# Redesigning a nanobody against an Aureimonas DUF4174 protein

Target, a DUF4174 domain-containing protein from Aureimonas (possibly one domain of it): MGALAMPQPGSAGPLDALRWEKRAFVVFARDKAAAARQLAALPARGLVERDMVVLLVSGEGAVKASGAAMDETPSSEALRRQFEVAPDVPFVALLVGKDGGVKVRETAPISAAALFGLIDGMPMRQQEMRSQ

Starting nanobody: QVQLVESGGGLVQAGGSLRLSCAASGFTISTALTRWYRQAPGKEREWVAAIMPNSDSTYYADSVKGRFTISRDNAKNTVYLQMNSLKPEDTAVYYCNVVIKIGGVIRDSYWGQGTQVTVSA

The predicted pose of the binder on its target:
Amino acid sequence: MGALAMPQPGSAGPLDALRWEKRAFVVFARDKAAAARQLAALPARGLVERDMVVLLVSGEGAVKASGAAMDETPSSEALRRQFEVAPDVPFVALLVGKDGGVKVRETAPISAAALFGLIDGMPMRQQEMRSQ
Amino acid sequence: QVQLVESGGGLVQAGGSLRLSCAASGFTISTALTRWYRQAPGKEREWVAAIMPNSDSTYYADSVKGRFTISRDNAKNTVYLQMNSLKPEDTAVYYCNVVIKIGGVIRDSYWGQGTQVTVSA
């Protein structure tokens, strides 16, 4: 009968350190090899250019970070709680904007062209490209 | 040498106001991303507010939106956090963070030592 506690926008979260500095691409894959394949599909230069950290979450093991630098890597438990991804989900990948919002949710691997194209069409990314 | 010095914390009753300052030396603060974070005892550090480099754009966590205002005074090389309508849940150590980005790929990040804000019921 009691209401479930829902995550609230703007509350402390595992990606708060990135807020307004970096984007995150959070890959939850039951199979560690599937997560690695998703990362391998994303050119490192393209990730860094877009201020993007890739976080690979496989099972309940340690989270692996790639792409743009990140000082401390969140736990898998914190990421699954924040984004409501159960460990039995085969694959889901989330693009998290600099504002902390989920911009894209994919249930299958995504190509670099598709992912970077989505990011490059966003207003903040377009403003960044004009300022460089 | 880059330095950040926070000040303005203290003890205040609920409903009161405080203004925090983050005074920068060794770089021009208007060219940096400046963020305020806070950390209550036993909790993870959380983002509070941001002011963008070379811009007047400001952003706030939902928990402080409408009550807190981030601003910059370029002449004093200082960023402020005006905190109004303070609540006991705003009690925390407040940290100033700046990010200076060189060439789009090089990142320097600096933190102040923090300033305590205590809001009593």

The starting site centers on the target's helical D16 and A17 and the following loop, R19 to E21. Binder R35, Y37 and W47 hydrogen bond to the backbone of this stretch. Target W20 meets binder W47, A50, M52 and Y59, while target E21 lies against binder L33 and V99 and forms salt bridges with binder R35 and R107. Binder K101 pairs with target D51.

All structures and binding effects here are computed, not measured, and may be mistaken. Numbering is sequential along each chain, with no antibody scheme. Every candidate changes the reference, meaning the best nanobody so far.

## S55T+V105Y+S109T

The S55T+V105Y+S109T candidate is predicted to gain strength over the starting design. None of the old side chains holds a steady contact. Now T55 in CDR2 packs against target Q127, while in CDR3, Y105 rests on target V48 and E49 and T109 grazes target E21. Binder R107 also switches from target E21 to D51, and binder K101 loses its bridge there.

Tyrosine's longer reach plausibly adds buried surface, though no single change can take the credit. This candidate becomes the reference.

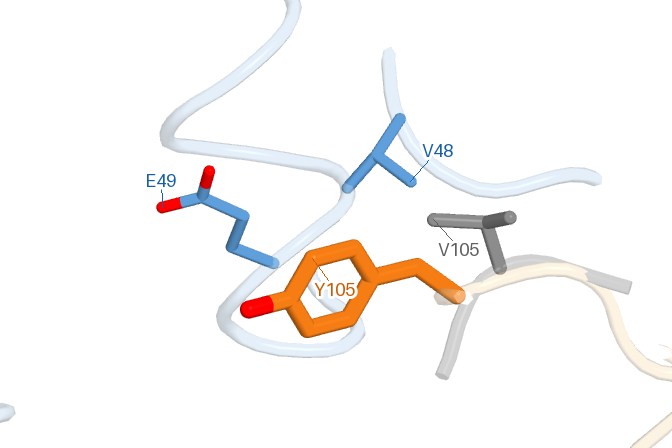
V105Y beside target V48 and E49, with the old side chain gray, the new one orange and target residues blue. The close-ups each come from a single predicted structure, whose polar contacts are dashed; a bond that most other predictions lack is treated as absent in the text.

## T55S+Y59N+Y105K

For T55S+Y59N+Y105K, binding probably deteriorates sharply. S55 loses target Q127, N59 still touches target W20, and K105 keeps target V48 but not E49. Binder R107 returns to target E21, close to the like-charged target K22, and binder K101 regains target D51. That repulsion and the smaller surface offered to the tryptophan may both contribute. The reference stays.

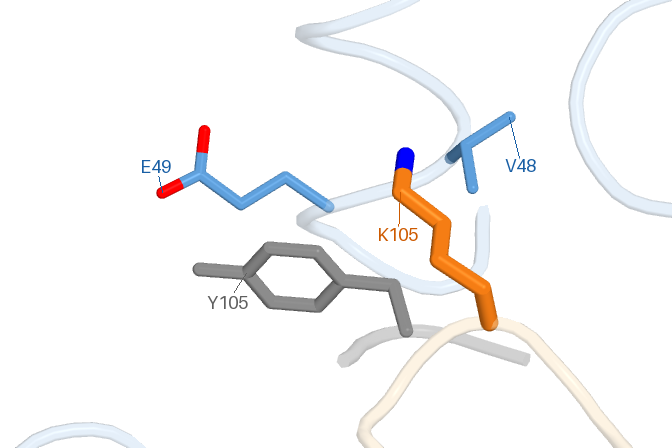
Y105K with target V48 and E49.

## M52P+K101R

The model says M52P+K101R weakens the interface. Binder M52 only brushes target W20, and proline loses even that. Position 101 has no steady contact before or after, and binder W47 gains packing against target D16. These small shifts explain little, although proline might distort CDR2. Neither change is kept.

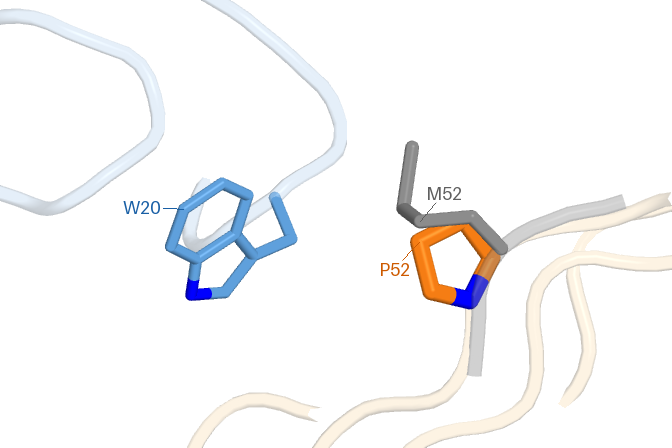
M52P next to target W20.

## L33Y+Y59F

With L33Y+Y59F, affinity will probably fall steeply. The model cannot place this candidate reliably, so its new contacts are unknown. In the reference, L33 in CDR1 lies against target E21, and Y59 in CDR2 against target W20. A ring at 33 may crowd the site, while phenylalanine at 59 lacks the hydroxyl. Both are dropped.

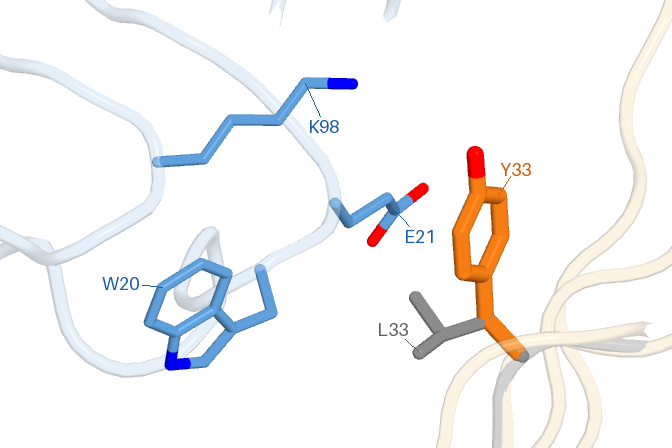
L33Y laid onto the reference pose, near target W20, E21 and K98.

## L33R+T55S

The L33R+T55S interaction is predicted to lose much of the reference's strength, and no dependable pose emerges. Arginine might seem a natural partner for target E21, but binder R35 already supplies that charge, and leucine's compact packing may be more useful. The pair also gives up the threonine that touches target Q127, and is set aside.

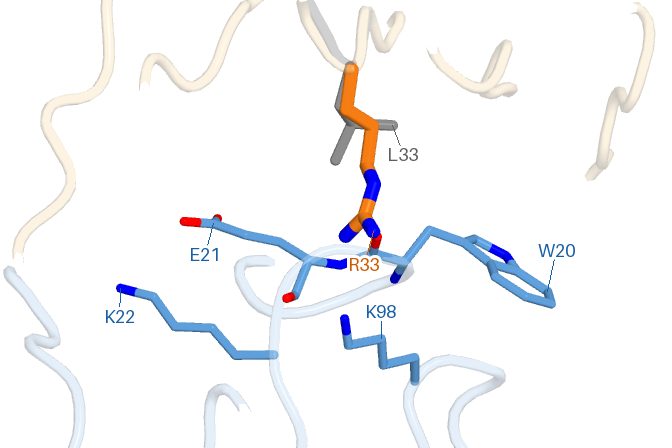
L33R overlaid on the reference pose, with target W20, E21, K22 and K98.

## R35N+A50T+V99E

For R35N+A50T+V99E, binding probably suffers badly, and the docking becomes uncertain. R35 in CDR1 hydrogen bonds to the backbone of target A17 and R19 while bridging to target E21. Asparagine has neither its reach nor its charge. V99E puts an acid where valine meets that same glutamate, and A50T adds bulk beside target W20. Any of these could hurt, and none carries forward.

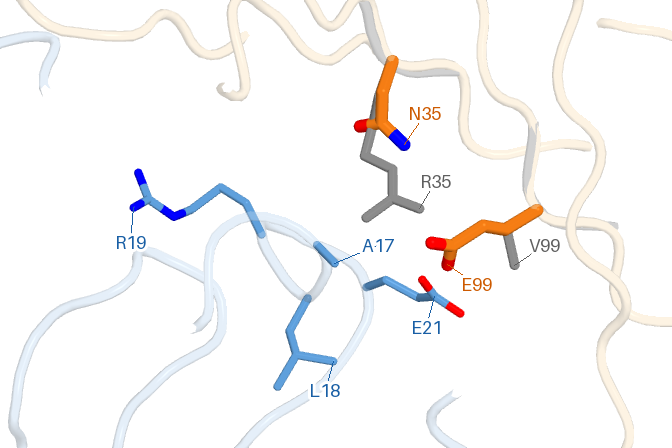
R35N and V99E on the reference pose, beside target A17, L18, R19 and E21.

## R35E+Y59H

According to the model, R35E+Y59H greatly weakens the interface, leaving no trustworthy arrangement. Glutamate at 35 would face target E21 with a like charge and cannot replace arginine as a donor to backbone carbonyls. Histidine also offers target W20 a smaller, more polar ring. The reference stands.

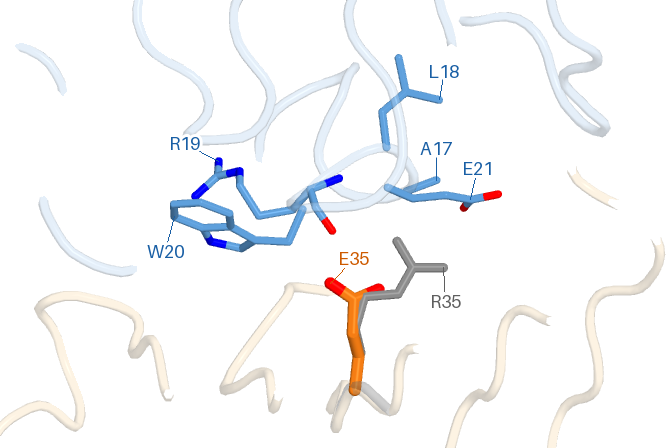
R35E superimposed on the reference pose, along target A17 through E21.

## L33D+T109G

Given L33D+T109G, affinity will probably decrease substantially. Both original residues touch target E21, T109 only lightly, and the candidate has no reliable pose. Aspartate could repel the glutamate, while glycine may loosen CDR3. The pair is discarded.

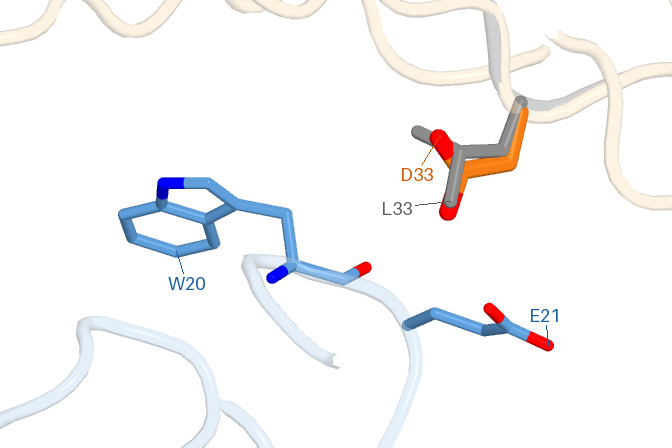
L33D placed on the reference pose, near target W20 and E21.

## L33N+A50L+R107K

The L33N+A50L+R107K candidate is expected to bind far more weakly than the reference, and its placement is unresolved. Asparagine makes the contact with target E21 polar, and leucine may not fit where the small A50 meets target W20. Lysine preserves the charge that R107 presents to target D51, but its own effect cannot be separated. Nothing is retained.

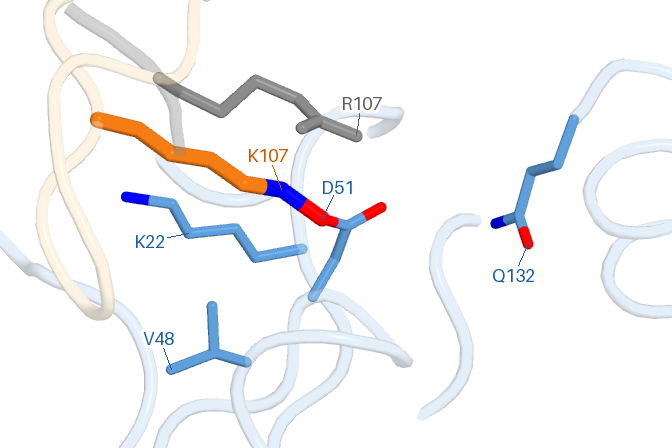
R107K with target K22, V48, D51 and Q132.

## R35T+Y59F+R107K

For R35T+Y59F+R107K, binding probably worsens greatly, with no convincing pose. The changes facing target W20 and D51 are chemically conservative. Threonine at 35 is the likelier culprit, being too short and uncharged to link the target backbone with target E21. The reference is unchanged.

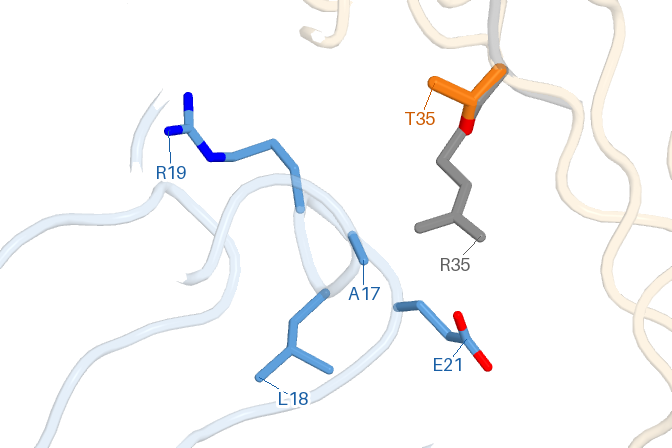
R35T mapped onto the reference pose, by target A17, L18, R19 and E21.

## L33M+Y105F

The model has L33M+Y105F weakening the interface severely and cannot settle on a pose. Methionine replaces the branched leucine against target E21 with a flexible chain, and phenylalanine removes the hydroxyl from the ring on target V48 and E49. The contacts do not explain so large a loss from such mild changes. Both are left behind.

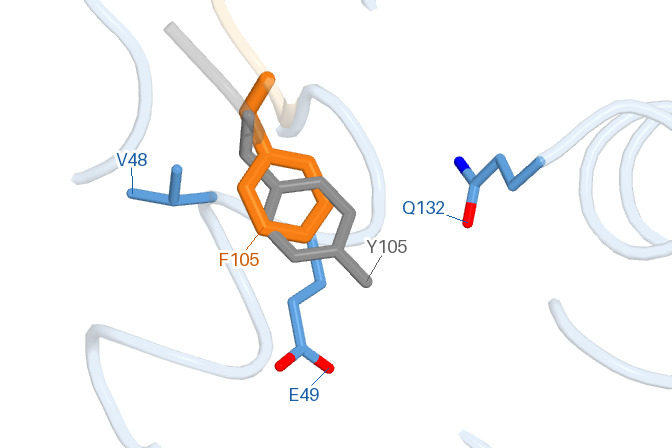
Y105F near target V48, E49 and Q132.

## R35T+M52W

With R35T+M52W, affinity will probably drop a long way, and the binding geometry is again uncertain. The arginine that holds target A17, R19 and E21 is gone. Tryptophan also adds considerable bulk where methionine just reaches target W20, and any benefit or clash from it is obscured. Neither change survives.

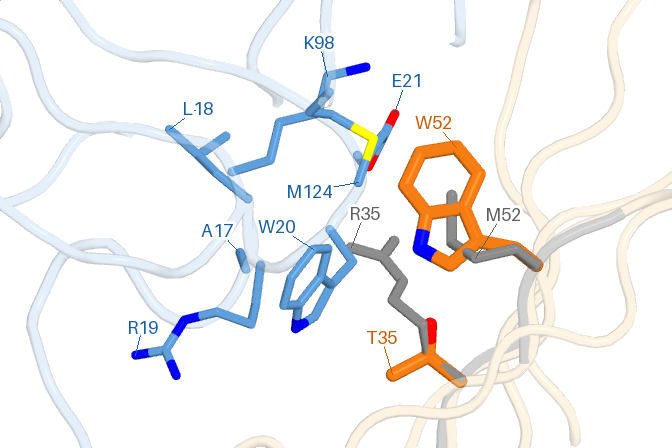
R35T and M52W laid onto the reference pose, with target residues including A17, R19, W20, E21 and M124.

## L33V+R107E

The L33V+R107E interaction is computed to be much weaker than the reference's, without a credible pose. Valine shortens the side chain against target E21, and glutamate would turn the salt bridge with target D51 into a repulsion. The reference holds.

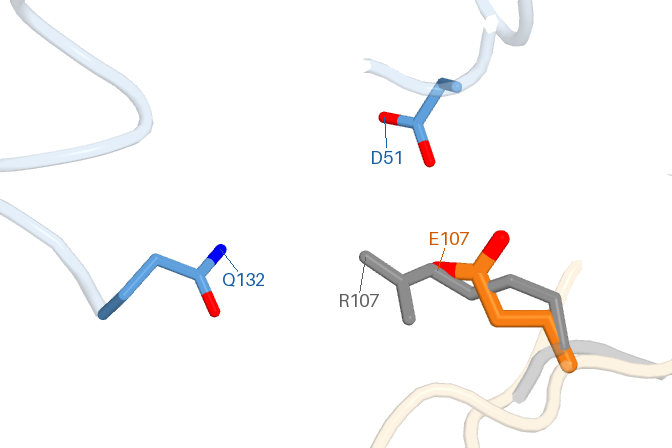
R107E overlaid on the reference pose, beside target D51 and Q132.

## Y59V+V99Y

For Y59V+V99Y, binding probably declines heavily, and the model finds no secure placement. Position 59 loses its ring against target W20, while 99 in CDR3 gains one where a compact valine meets target E21. A gap on one side and crowding on the other could account for it. Both are rejected.

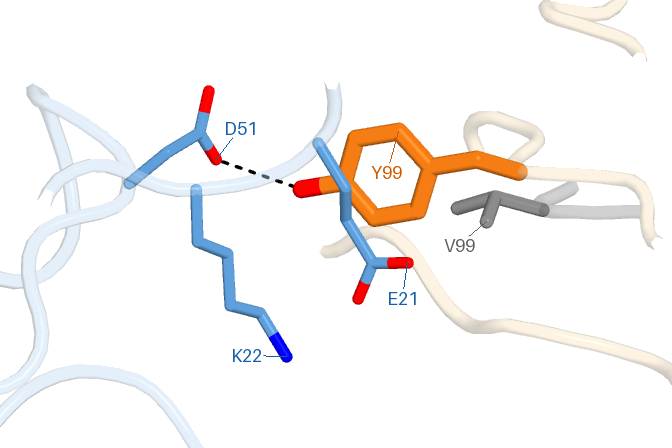
V99Y with target E21, K22 and D51.

## V99D+Y105H

The model says V99D+Y105H weakens the interface drastically, with the pose left in doubt. Aspartate, like the earlier glutamate at 99, would bring negative charge up to target E21. Histidine shrinks the ring covering target V48 and E49, with unknown effect. The reference remains.

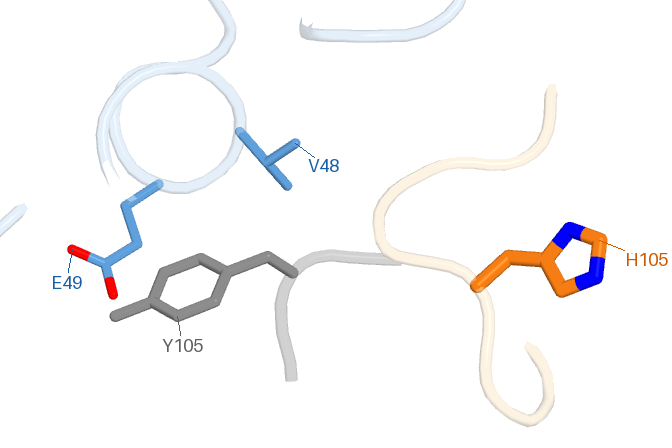
Y105H on the reference pose, next to target V48 and E49.

## N54R+Y105T+I106G

With N54R+Y105T+I106G, affinity will probably stay about where it is. R54 skims target S131 just as asparagine does, and position 106 has no steady contact either way. T105 keeps target V48 but loses E49, while binder W47 adds packing against target D16. A ring at 105 therefore seems dispensable, at least in this combination. With no clear gain, the reference stays.

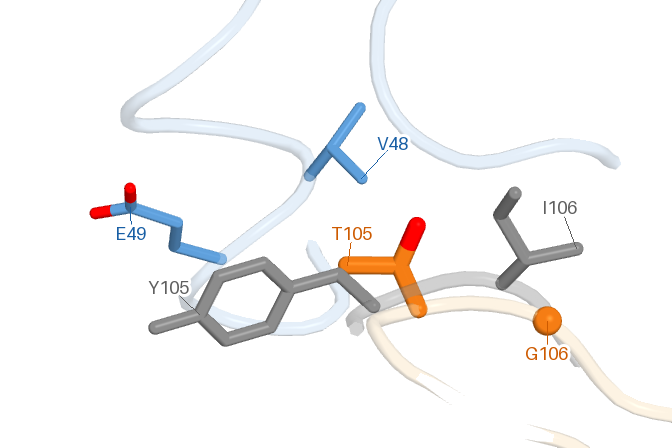
Y105T and I106G near target V48 and E49.

## S30Y+R107K

The S30Y+R107K candidate is predicted to gain strength over the reference. Position 30 in CDR1 has no steady target contact as serine or tyrosine. K107 preserves the salt bridge to target D51, and binder M52 now packs more fully against target W20. The firmer packing may help, but the contacts do not reveal which change is responsible. Lysine's success here suggests that its companions caused the earlier losses. Both changes are kept.

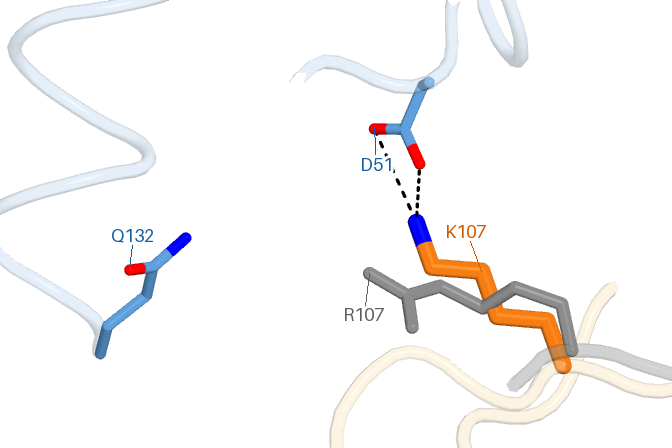
R107K with target D51 and Q132.

## The final design

The best design overall carries S30Y+S55T+V105Y+R107K+S109T. It is predicted to bind far better than the start, with moderate confidence in the modelled interface.

Final nanobody: QVQLVESGGGLVQAGGSLRLSCAASGFTIYTALTRWYRQAPGKEREWVAAIMPNTDSTYYADSVKGRFTISRDNAKNTVYLQMNSLKPEDTAVYYCNVVIKIGGYIKDTYWGQGTQVTVSA

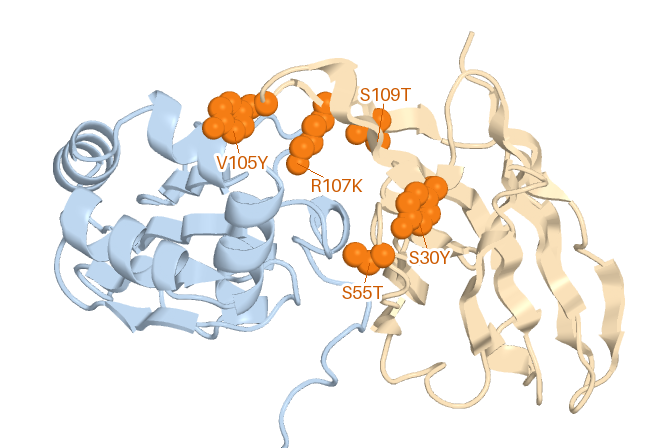
The final complex, with the target pale blue, the binder pale orange and side chains that differ from the start as orange spheres.

## What this target wants

The predictions favor preserving the core around target D16 to E21. Binder R35 supplies a long, positive side chain that reaches both the target backbone and E21, flanked by compact, nonpolar L33 and V99. Framework Y37 and W47 add hydrogen bonds to the target backbone. Target W20 suits the enclosure formed by binder W47, a small A50, a flexible M52 and an aromatic Y59.

CDR3 appears more adaptable. The predictions favor a positive residue at binder 107 for target D51, with lysine in the best design, and a side chain at 105 that reaches target V48, whether tyrosine or threonine.

They argue against acids facing target E21 or D51, proline at 52, and replacing binder 33, 35, 50, 59 or 99, even conservatively. Since every candidate combines changes, these preferences are inferences from the overall pattern.